Mutating a minibinder against a Kyrpidia serine protease

The target is a serine protease from Kyrpidia, possibly a single domain of it: MRCWADIRGDIVVFTLEETSSGQVQPRPPVSPEVSRAMPGRSGVLIHAVGGVGLNQIGGCIDVLNIHAYVKQIDVPRLAYVATDVRQLTAFMRVAKAWGLHGRASYFNHMADALEHLGGSSVRAVMTA

The starting minibinder is: MFLELSEKEEKFIKEAFKEFYESLDEVKEPTPDDIKEIVKKIIEKIEKSGYDNEELKEFLEAQIGDPDDEEEARKIIKNQ

Modelled complex:
């Protein structure tokens, strides 16, 4: 399983991706640049891509580290995206375990999650 | 916090969660009691290992969850 982070406007996006070869990957760090950029963000999105398994969603150290970080910086809104019922169920259990369920929303499409987290607020920033 | 785990601690936590979800995948249509039994067995292994981590045990117990979570997930997949 591979985990990486990206910045999309005012949202930090973490992606969990299953590697097709089964190759051992180093634990992907949240880069120092992304870590420094996360404070002040309006939301975090966690996206399970492809066939990422339940043991990877529920228990890989990268998922634990992501949620510890979300808790530490007190992000106001959290969204999960997965296309599989069992994947979404695992995300709901993880969010409840961290006490984040009250801030969490669940989606099967990335675009819907991004819109929920801040698409309209980004649109409201205007300069004369 | 979890971010300061040693390499050995990280491996142990990964193996515990891997075992939990692999056991869950082996049960067709798991009931809440099935999930509780899996969690109990893994917690017993953690306690016997001499590597007793209270935060890990609390996370595993939370995975039992609300039996309505799967129903809510089905609504999301169907309706989006």
């Amino acid at each position: 399983m591979r985990c990486w982070a990206d910045i999309r406007g005012d949202i930090v996006v973490f992606t969990l991706e299953e590697t097709s070869s089964g190759q051992v990957q180093p634990r992907p760090p949240v880069s120092p640049e992304v870590s420094r950029a996360m404070p002040g963000r309006s939301g975090v999105l966690i996206h399970a891509v492809g066939g990422v398994g339940l043991n990877q969603i529920g228990g890989c150290i990268d998922v634990l580290n992501i949620h510890a970080y979300v808790k530490q910086i007190d992000v106001p809104r959290l969204a999960y995206v997965a296309t599989d019922v069992r994947q979404l169920t695992a995300f709901m259990r993880v969010a409840k375990a961290w006490g984040l369920h009250g801030r969490a929303s669940y989606f099967n499409h990335m675009a819907d999650a991004l819109e929920h987290l801040g698409g309209s607020s980004v649109r409201a920033v205007m300069t004369a | 916090m979890f971010l300061e785990l040693s390499e050995k601690e990280e491996k142990f936590i990964k193996e515990a969660f891997k075992e939990f979800y692999e056991s869950l995948d082996e049960v067709k249509e798991p009931t809440p009691d099935d999930i509780k039994e899996i969690v109990k067995k893994i917690i017993e292994k953690i306690e016997k290992s001499g590597y007793d981590n209270e935060e890990l045990k609390e996370f595993l117990e939370a995975q039992i969850g609300d039996p309505d979570d799967e129903e809510e997930a089905r609504k999301i997949i169907k309706n989006q």

No experiment stands behind these structures or binding outcomes; all are predictions.

1. Problem: Sort the starting binder with L5R+K78F into one of three predicted bins: stronger, weaker or unchanged. Solution: Stronger. In the binder's opening loop, L5 only grazes target I61, whereas the longer, polar arginine hydrogen-bonds to target N65. In helix 4, K78 has no lasting contact, while F78 rests against target V85. Binder F59 also shifts from target A97 and W98 to L64. Either mutation could explain the gain, and both enter the running best.

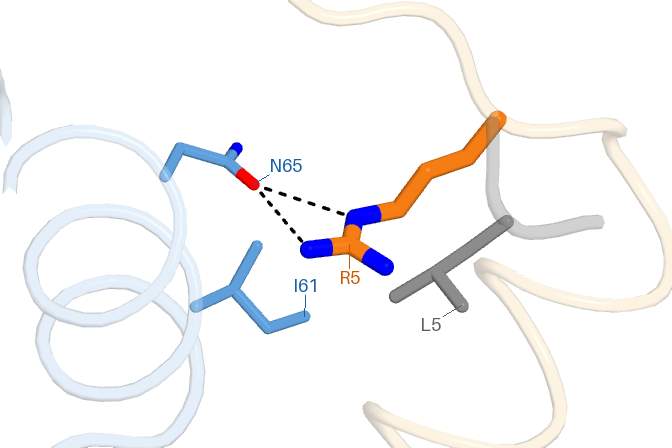
L5R near target I61 and N65, with the old side chain gray, the new one orange and target residues blue. The close-ups each come from a single predicted structure, whose polar contacts are dashed; the discussion ignores those that don't recur across predictions.

2. Problem: Is predicted binding worse or better with E55Q+F59Q? Solution: Better. Both lie in binder helix 3. Position 55 loses its charge but stays against target W98. F59 sits among target C60, V63, L64 and V94; glutamine keeps V63 and L64 and hydrogen-bonds to target W98 and the G58 backbone. An amide may suit this greasy patch by also satisfying its polar groups. The pair joins the running best.

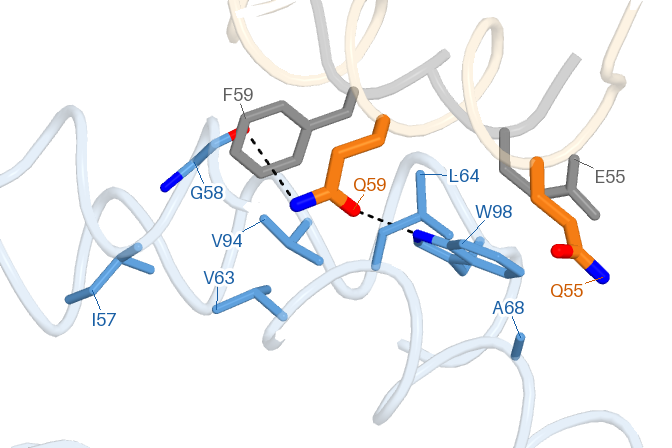
F59Q and E55Q with target G58, V63, L64 and W98.

3. Problem: Is the running best improved by E10D+L56R+E70M? Solution: It appears not; the prediction is far worse, with no reliable placement on the target. Beforehand, binder E10 (helix 1) touches target I61, L56 (helix 3) touches target L64, and E70 (helix 4) skims target V85 and T89. Putting a charge against L64 is a plausible cause, but none of the mutations is tested alone. All are dropped.

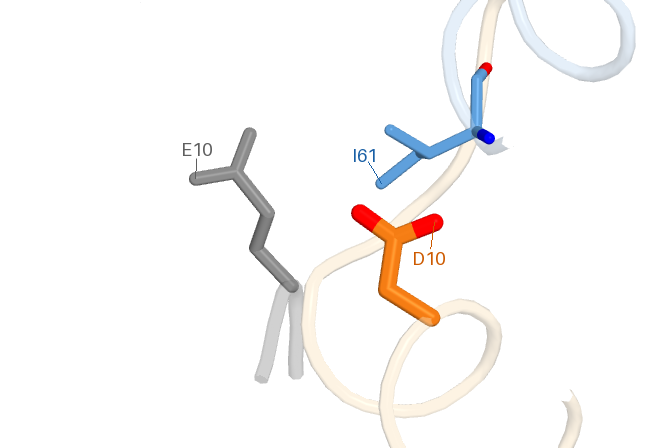
E10D near target I61, overlaid on the earlier design's pose.

4. Problem: Would M1S+I77V likely compromise the binder's hold? Solution: Unlikely; the predicted hold tightens greatly. The binder's first residue makes no persistent contact as methionine or serine. In helix 4, I77 lies against target T83, D84, V85 and L88, while the smaller valine meets target Y106 instead. These contacts do not explain so large a gain. This design becomes the running best.

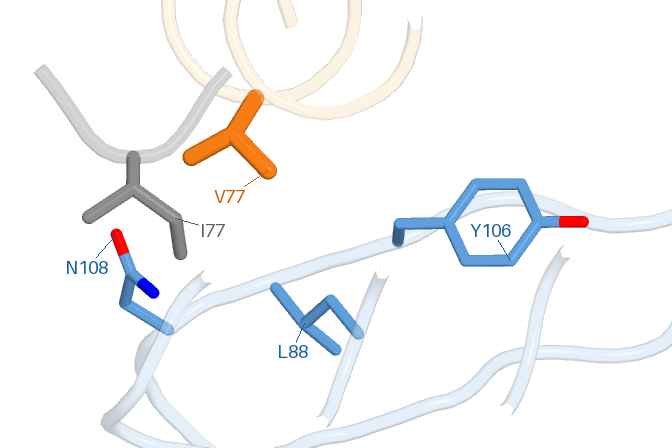
I77V with target L88, Y106 and N108, the old binder overlaid on the new pose.

5. Problem: Does E26K+A73M render the binder less effective in the prediction? Solution: No; about equally effective. Binder position 26, in helix 1, stays off the target with either charge. In helix 4, A73 touches target T89 and M92, and methionine extends this to V85, L88 and Y106, while binder F2 loses target V30. The extra hydrophobic contact brings no evident net benefit, and the running best stands.

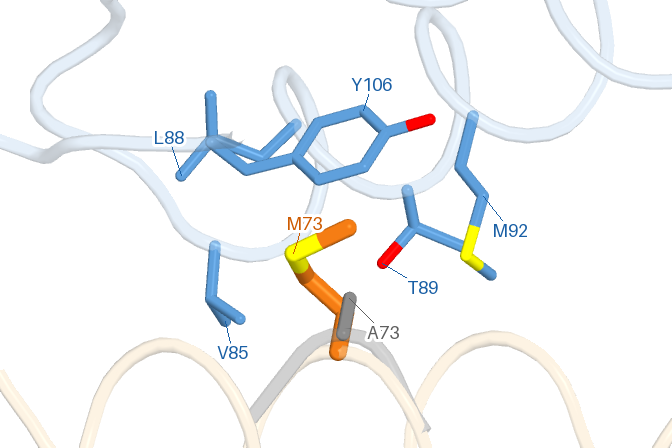
A73M among target V85, L88, T89, M92 and Y106.

6. Problem: Does L3Y+R5K belong in the stronger, weaker or unchanged bin of predicted binders? Solution: Weaker by far, with no dependable pose. In the running best's opening loop, L3 sits against target N65 and A68, and R5 hydrogen-bonds to that same N65. Tyrosine may be too bulky, or lysine may fail to reproduce arginine's reach and bonding geometry. Neither is kept.

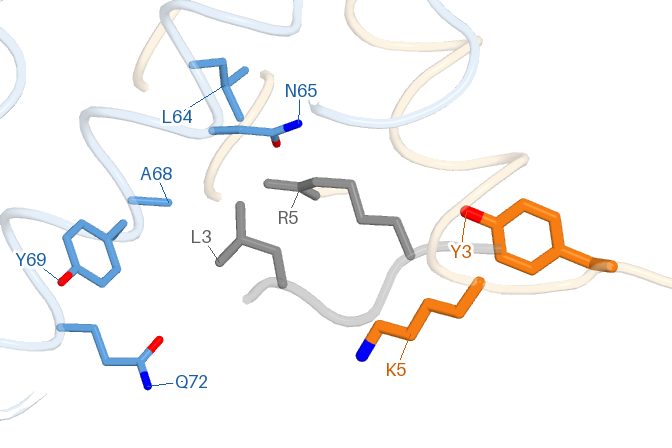
L3Y and R5K near target N65 and A68, overlaid on the earlier design's pose.

7. Problem: Is computed binding worse or better with E26K+V77I? Solution: Neither; it is about unchanged. Binder K26 again stays clear of the target. The restored isoleucine in helix 4 keeps target Y106 and adds L88, while binder D66 loses a backbone hydrogen bond with target R93 and binder D69 its salt bridge to target K96. Both branched residues seem acceptable, which cautions against crediting valine alone for design 4. The running best keeps E26 and V77.

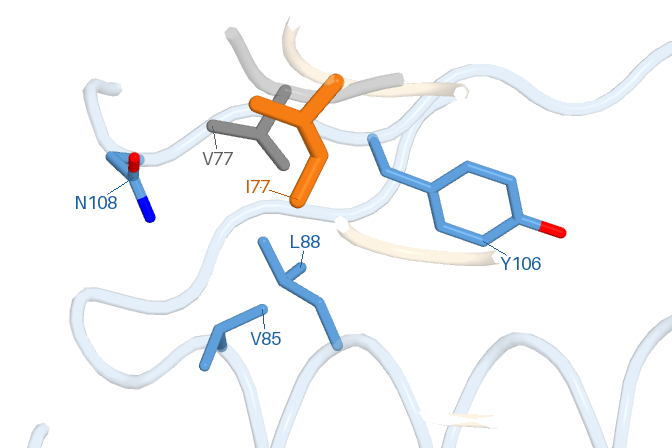
V77I beside target L88 and Y106.

8. Problem: Is this binder improved by F2I+R5L? Solution: It appears not; predicted binding worsens sharply and the placement becomes uncertain. The mutations remove the opening loop's F2 ring, which lies against target V30, N65 and Y69, and the R5 hydrogen bond to N65. Isoleucine offers no flat face, and leucine no side-chain donor, so the loop may lose its anchorage. The running best is unchanged.

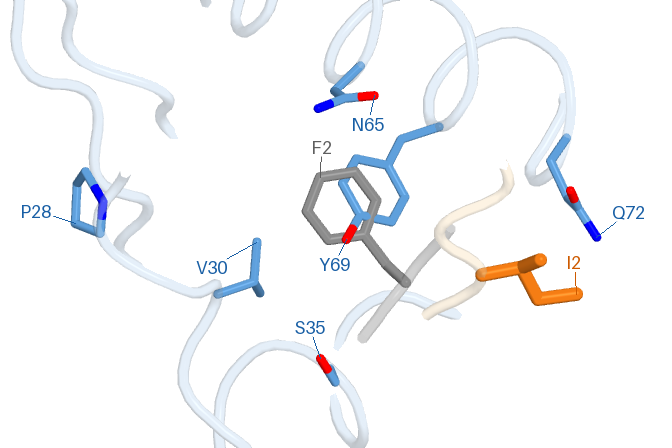
F2I with target V30, N65 and Y69.

9. Problem: Would E58A+Q59S+V77A likely loosen the binder's grip? Solution: Yes, severely; no convincing complex is predicted. In binder helix 3, E58 merely brushes target A97, but Q59 touches target L64 and hydrogen-bonds to the target G58 backbone. V77, in helix 4, meets target Y106. Every replacement is smaller, and serine is probably too short to stand in for glutamine, though the blame cannot be divided. All are discarded.

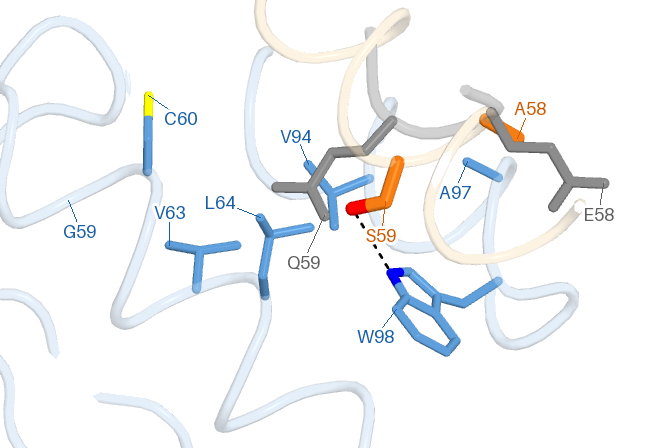
Q59S and E58A with target V63, L64, A97 and W98.

10. Problem: Does Q59Y+A73R make the modelled binder less effective? Solution: Yes, far less, and its position on the target is unresolved. Tyrosine replaces the helix 3 amide that bonds to the target G58 backbone, and arginine puts a charge where helix 4 meets target T89 and M92. Size alone is a doubtful explanation, since F59 and M73 each fit in earlier designs; the added hydroxyl or charge may matter more. The running best stays.

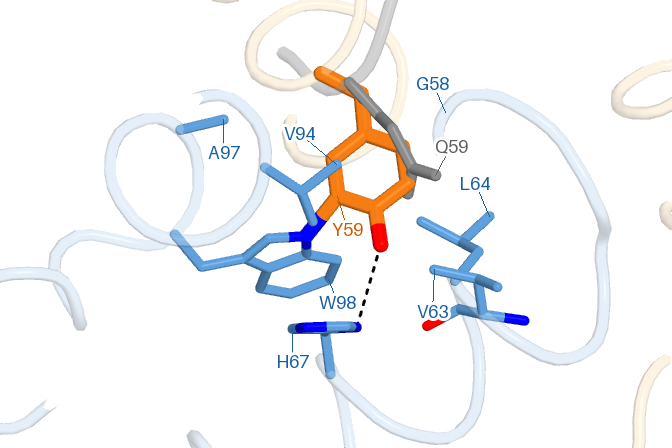
Q59Y among target G58, V63, L64 and W98.

11. Problem: Sort I76Q+V77L by its predicted effect: stronger binder, weaker binder or no change. Solution: Weaker binder. In helix 4, I76 and V77 both lean on target Y106. Glutamine keeps that contact and hydrogen-bonds to target H101, while leucine turns to target L88, F107 and N108. The added contacts do not account for the decline, though Y106 may prefer hydrophobic neighbours. The pair is not carried forward.

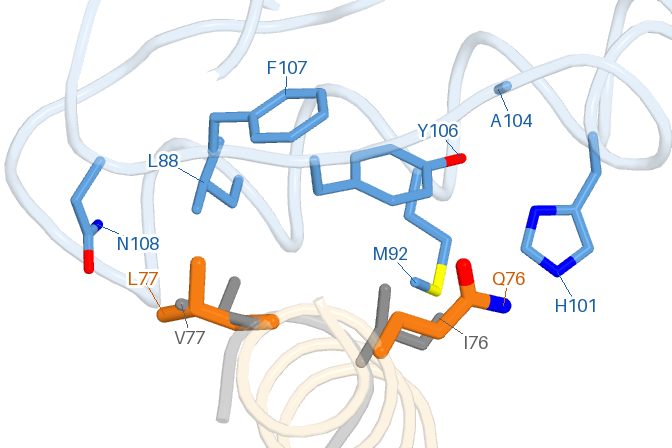
V77L and I76Q with target L88, H101, Y106, F107 and N108.

12. Problem: Is predicted binding worse or better with D69N+E72Y? Solution: Much worse, without a trustworthy pose. In the running best, both helix 4 acids lie against target M92 and form salt bridges to target K96. D69 also pairs with target R93, and E72 hydrogen-bonds to target H101. Neutralizing both probably removes the charge match with this basic patch. The acids stay.

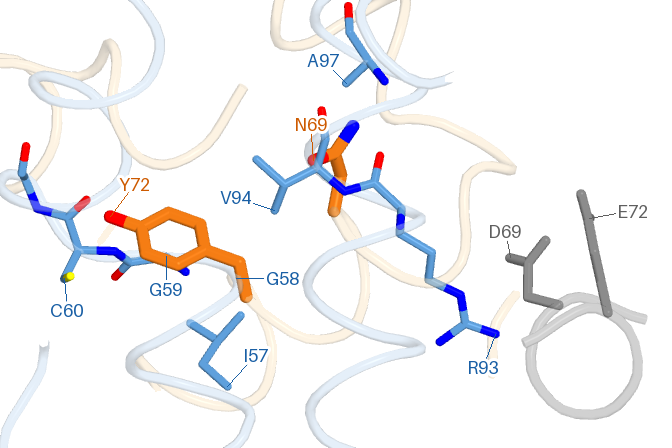
E72Y and D69N overlaid on the earlier design's pose, with target I57, C60, R93 and V94.

13. Problem: Is this binder improved by Y21F+E58I+G65P? Solution: It appears so; predicted binding strengthens. In helix 1, Y21 hydrogen-bonds to the backbone of target N55 and G59; phenylalanine gives up those bonds and nestles against target N55, Q56, I57 and C60. In helix 3, I58 engages target A97 and W98, where glutamate only skims A97. Loop position 65 grazes target R93 as glycine or proline. Binder F17 and K18 also gain target I57. Better hydrophobic packing may explain the gain, and all three mutations enter the running best.

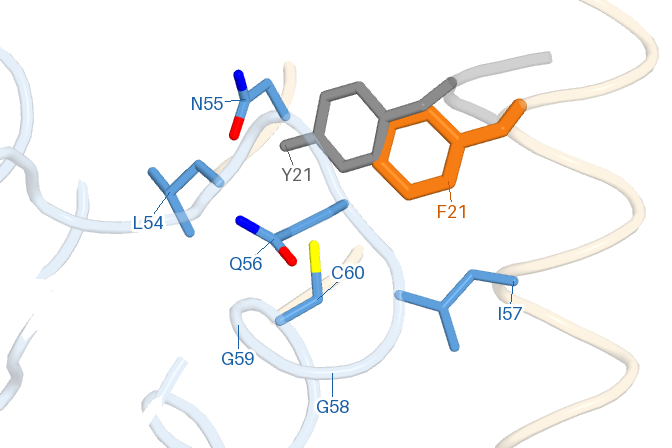
Y21F with target N55, Q56, I57, G59 and C60.

14. Problem: Would R5L+F17L likely compromise the binder's hold? Solution: Yes; the predicted hold is far weaker. Leucine at binder loop position 5 loses the hydrogen bond to target N65 and finds no stable partner. In helix 1, F17 spans target I57, C60, I61 and L64, whereas L17 scarcely reaches C60 and I61. Leucine seems too small to cover this hydrophobic patch, though either loss could matter. Both mutations are dropped.

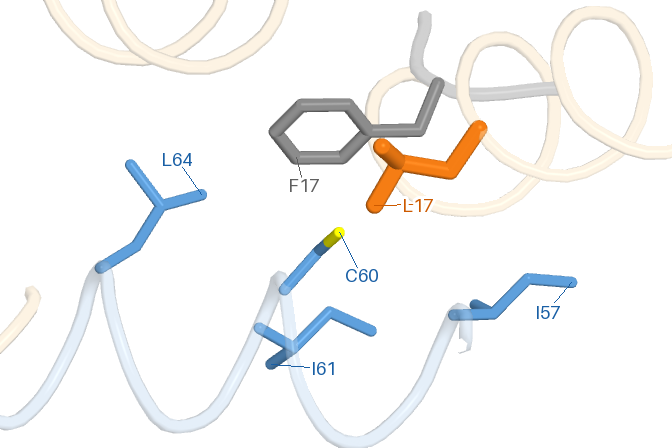
F17L facing target I57, C60, I61 and L64.

15. Problem: Does I13R+F17Y render the binder less effective in the prediction? Solution: Yes, much less. In helix 1, I13 lightly contacts target I61 and L64; arginine touches I61 and hydrogen-bonds to the target G59 backbone. Y17, however, leaves the phenylalanine's patch for G59, and binder K18 loses target I57. The new hydrogen bond apparently cannot offset the lost hydrophobic contact. The running best is retained.

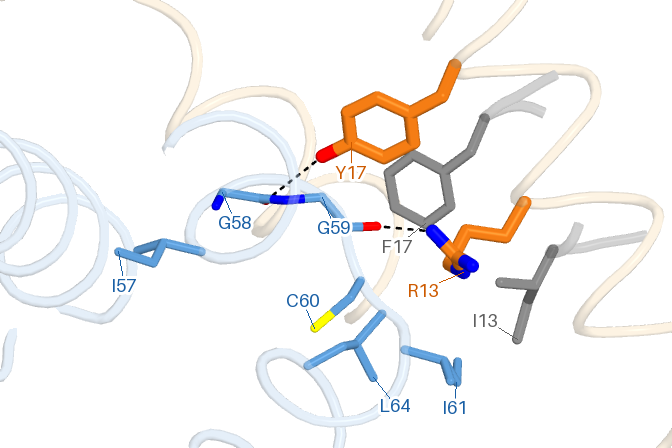
F17Y and I13R with target I57, G59, C60, I61 and L64.

16. Problem: Which predicted bin fits F2Y+E70Q: stronger, weaker or unchanged? Solution: Far weaker, with no credible docking. Binder F2, in the opening loop, rests on target V30, while E70, in helix 4, only skirts target V85, R86 and T89. An added hydroxyl may disturb the first site, or a lost charge may weaken attraction to R86, but these modest contacts leave the size of the drop unexplained. Neither mutation is kept.

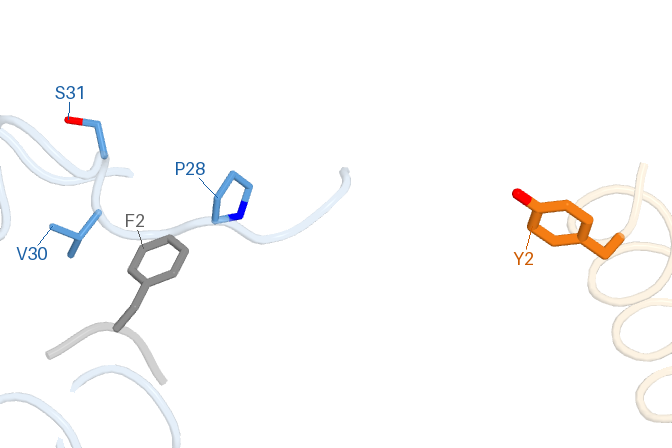
F2Y near target P28, V30 and S31, overlaid on the earlier design's pose.

17. Problem: Is modelled binding worse or better with F17V+Q55F? Solution: Far worse. In helix 3, F55 touches target A68 and W98, just as glutamine does. In helix 1, the small V17 abandons target I57, C60, I61 and L64 and hardly reaches G59, while binder K18 and F21 also lose I57. As in designs 14 and 15, losing F17 is the likely cause, though it is never changed alone. The running best stands.

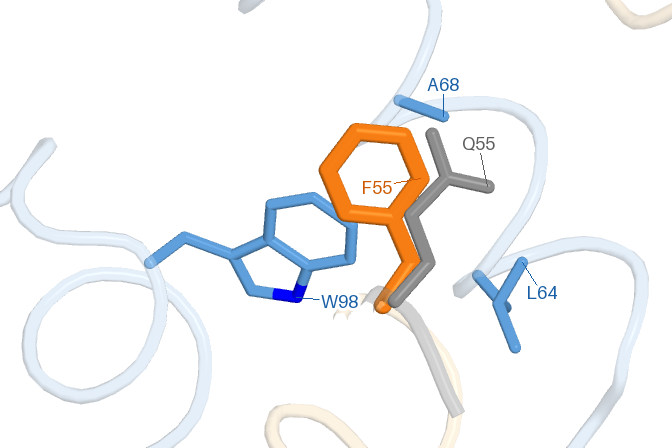
Q55F with target L64, A68 and W98.

The best overall is design 13, which carries M1S+L5R+Y21F+E55Q+E58I+F59Q+G65P+I77V+K78F. It has a confidently modelled interface and is predicted to bind far better than the start.

Its sequence is: SFLERSEKEEKFIKEAFKEFFESLDEVKEPTPDDIKEIVKKIIEKIEKSGYDNEQLKIQLEAQIPDPDDEEEARKIVFNQ

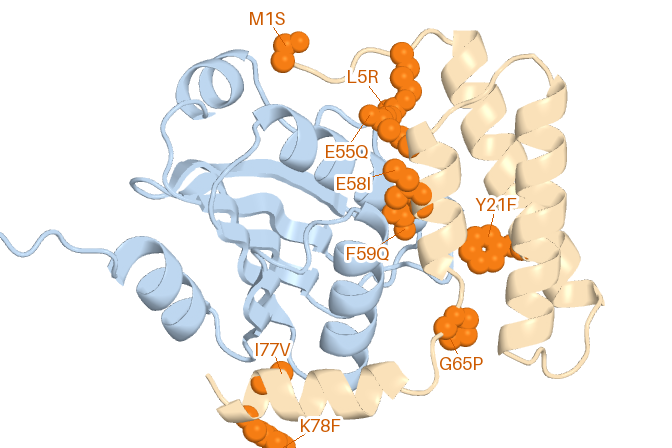
The final complex, with the target pale blue, the binder pale orange and side chains that differ from the start as orange spheres.

The predictions favor a binder that covers the target's hydrophobic patches and meets the polar groups beside them, although these preferences are inferred from combined mutations. In helix 1, they favor phenylalanine at 17 against target I57, C60, I61 and L64, and another at 21 against target N55, Q56, I57 and C60. In the opening loop, they favor F2 on target V30, L3 by target A68, and R5 bonded to target N65. Helix 3 does best with hydrophobic L56 on target L64, I58 on target A97 and W98, and glutamines at 55 and 59, the latter hydrogen-bonding to W98. Helix 4 does best with acids at 69 and 72 facing target K96, an uncharged residue at 73 against target T89 and M92, hydrophobic I76 on target Y106, and valine or isoleucine at 77.

The predictions disfavor designs that shrink or hydroxylate F17, replace F2 or R5, neutralize the acid pair, put serine or tyrosine at 59, or place arginine at 56 or 73. Added contacts alone do not ensure better predicted binding.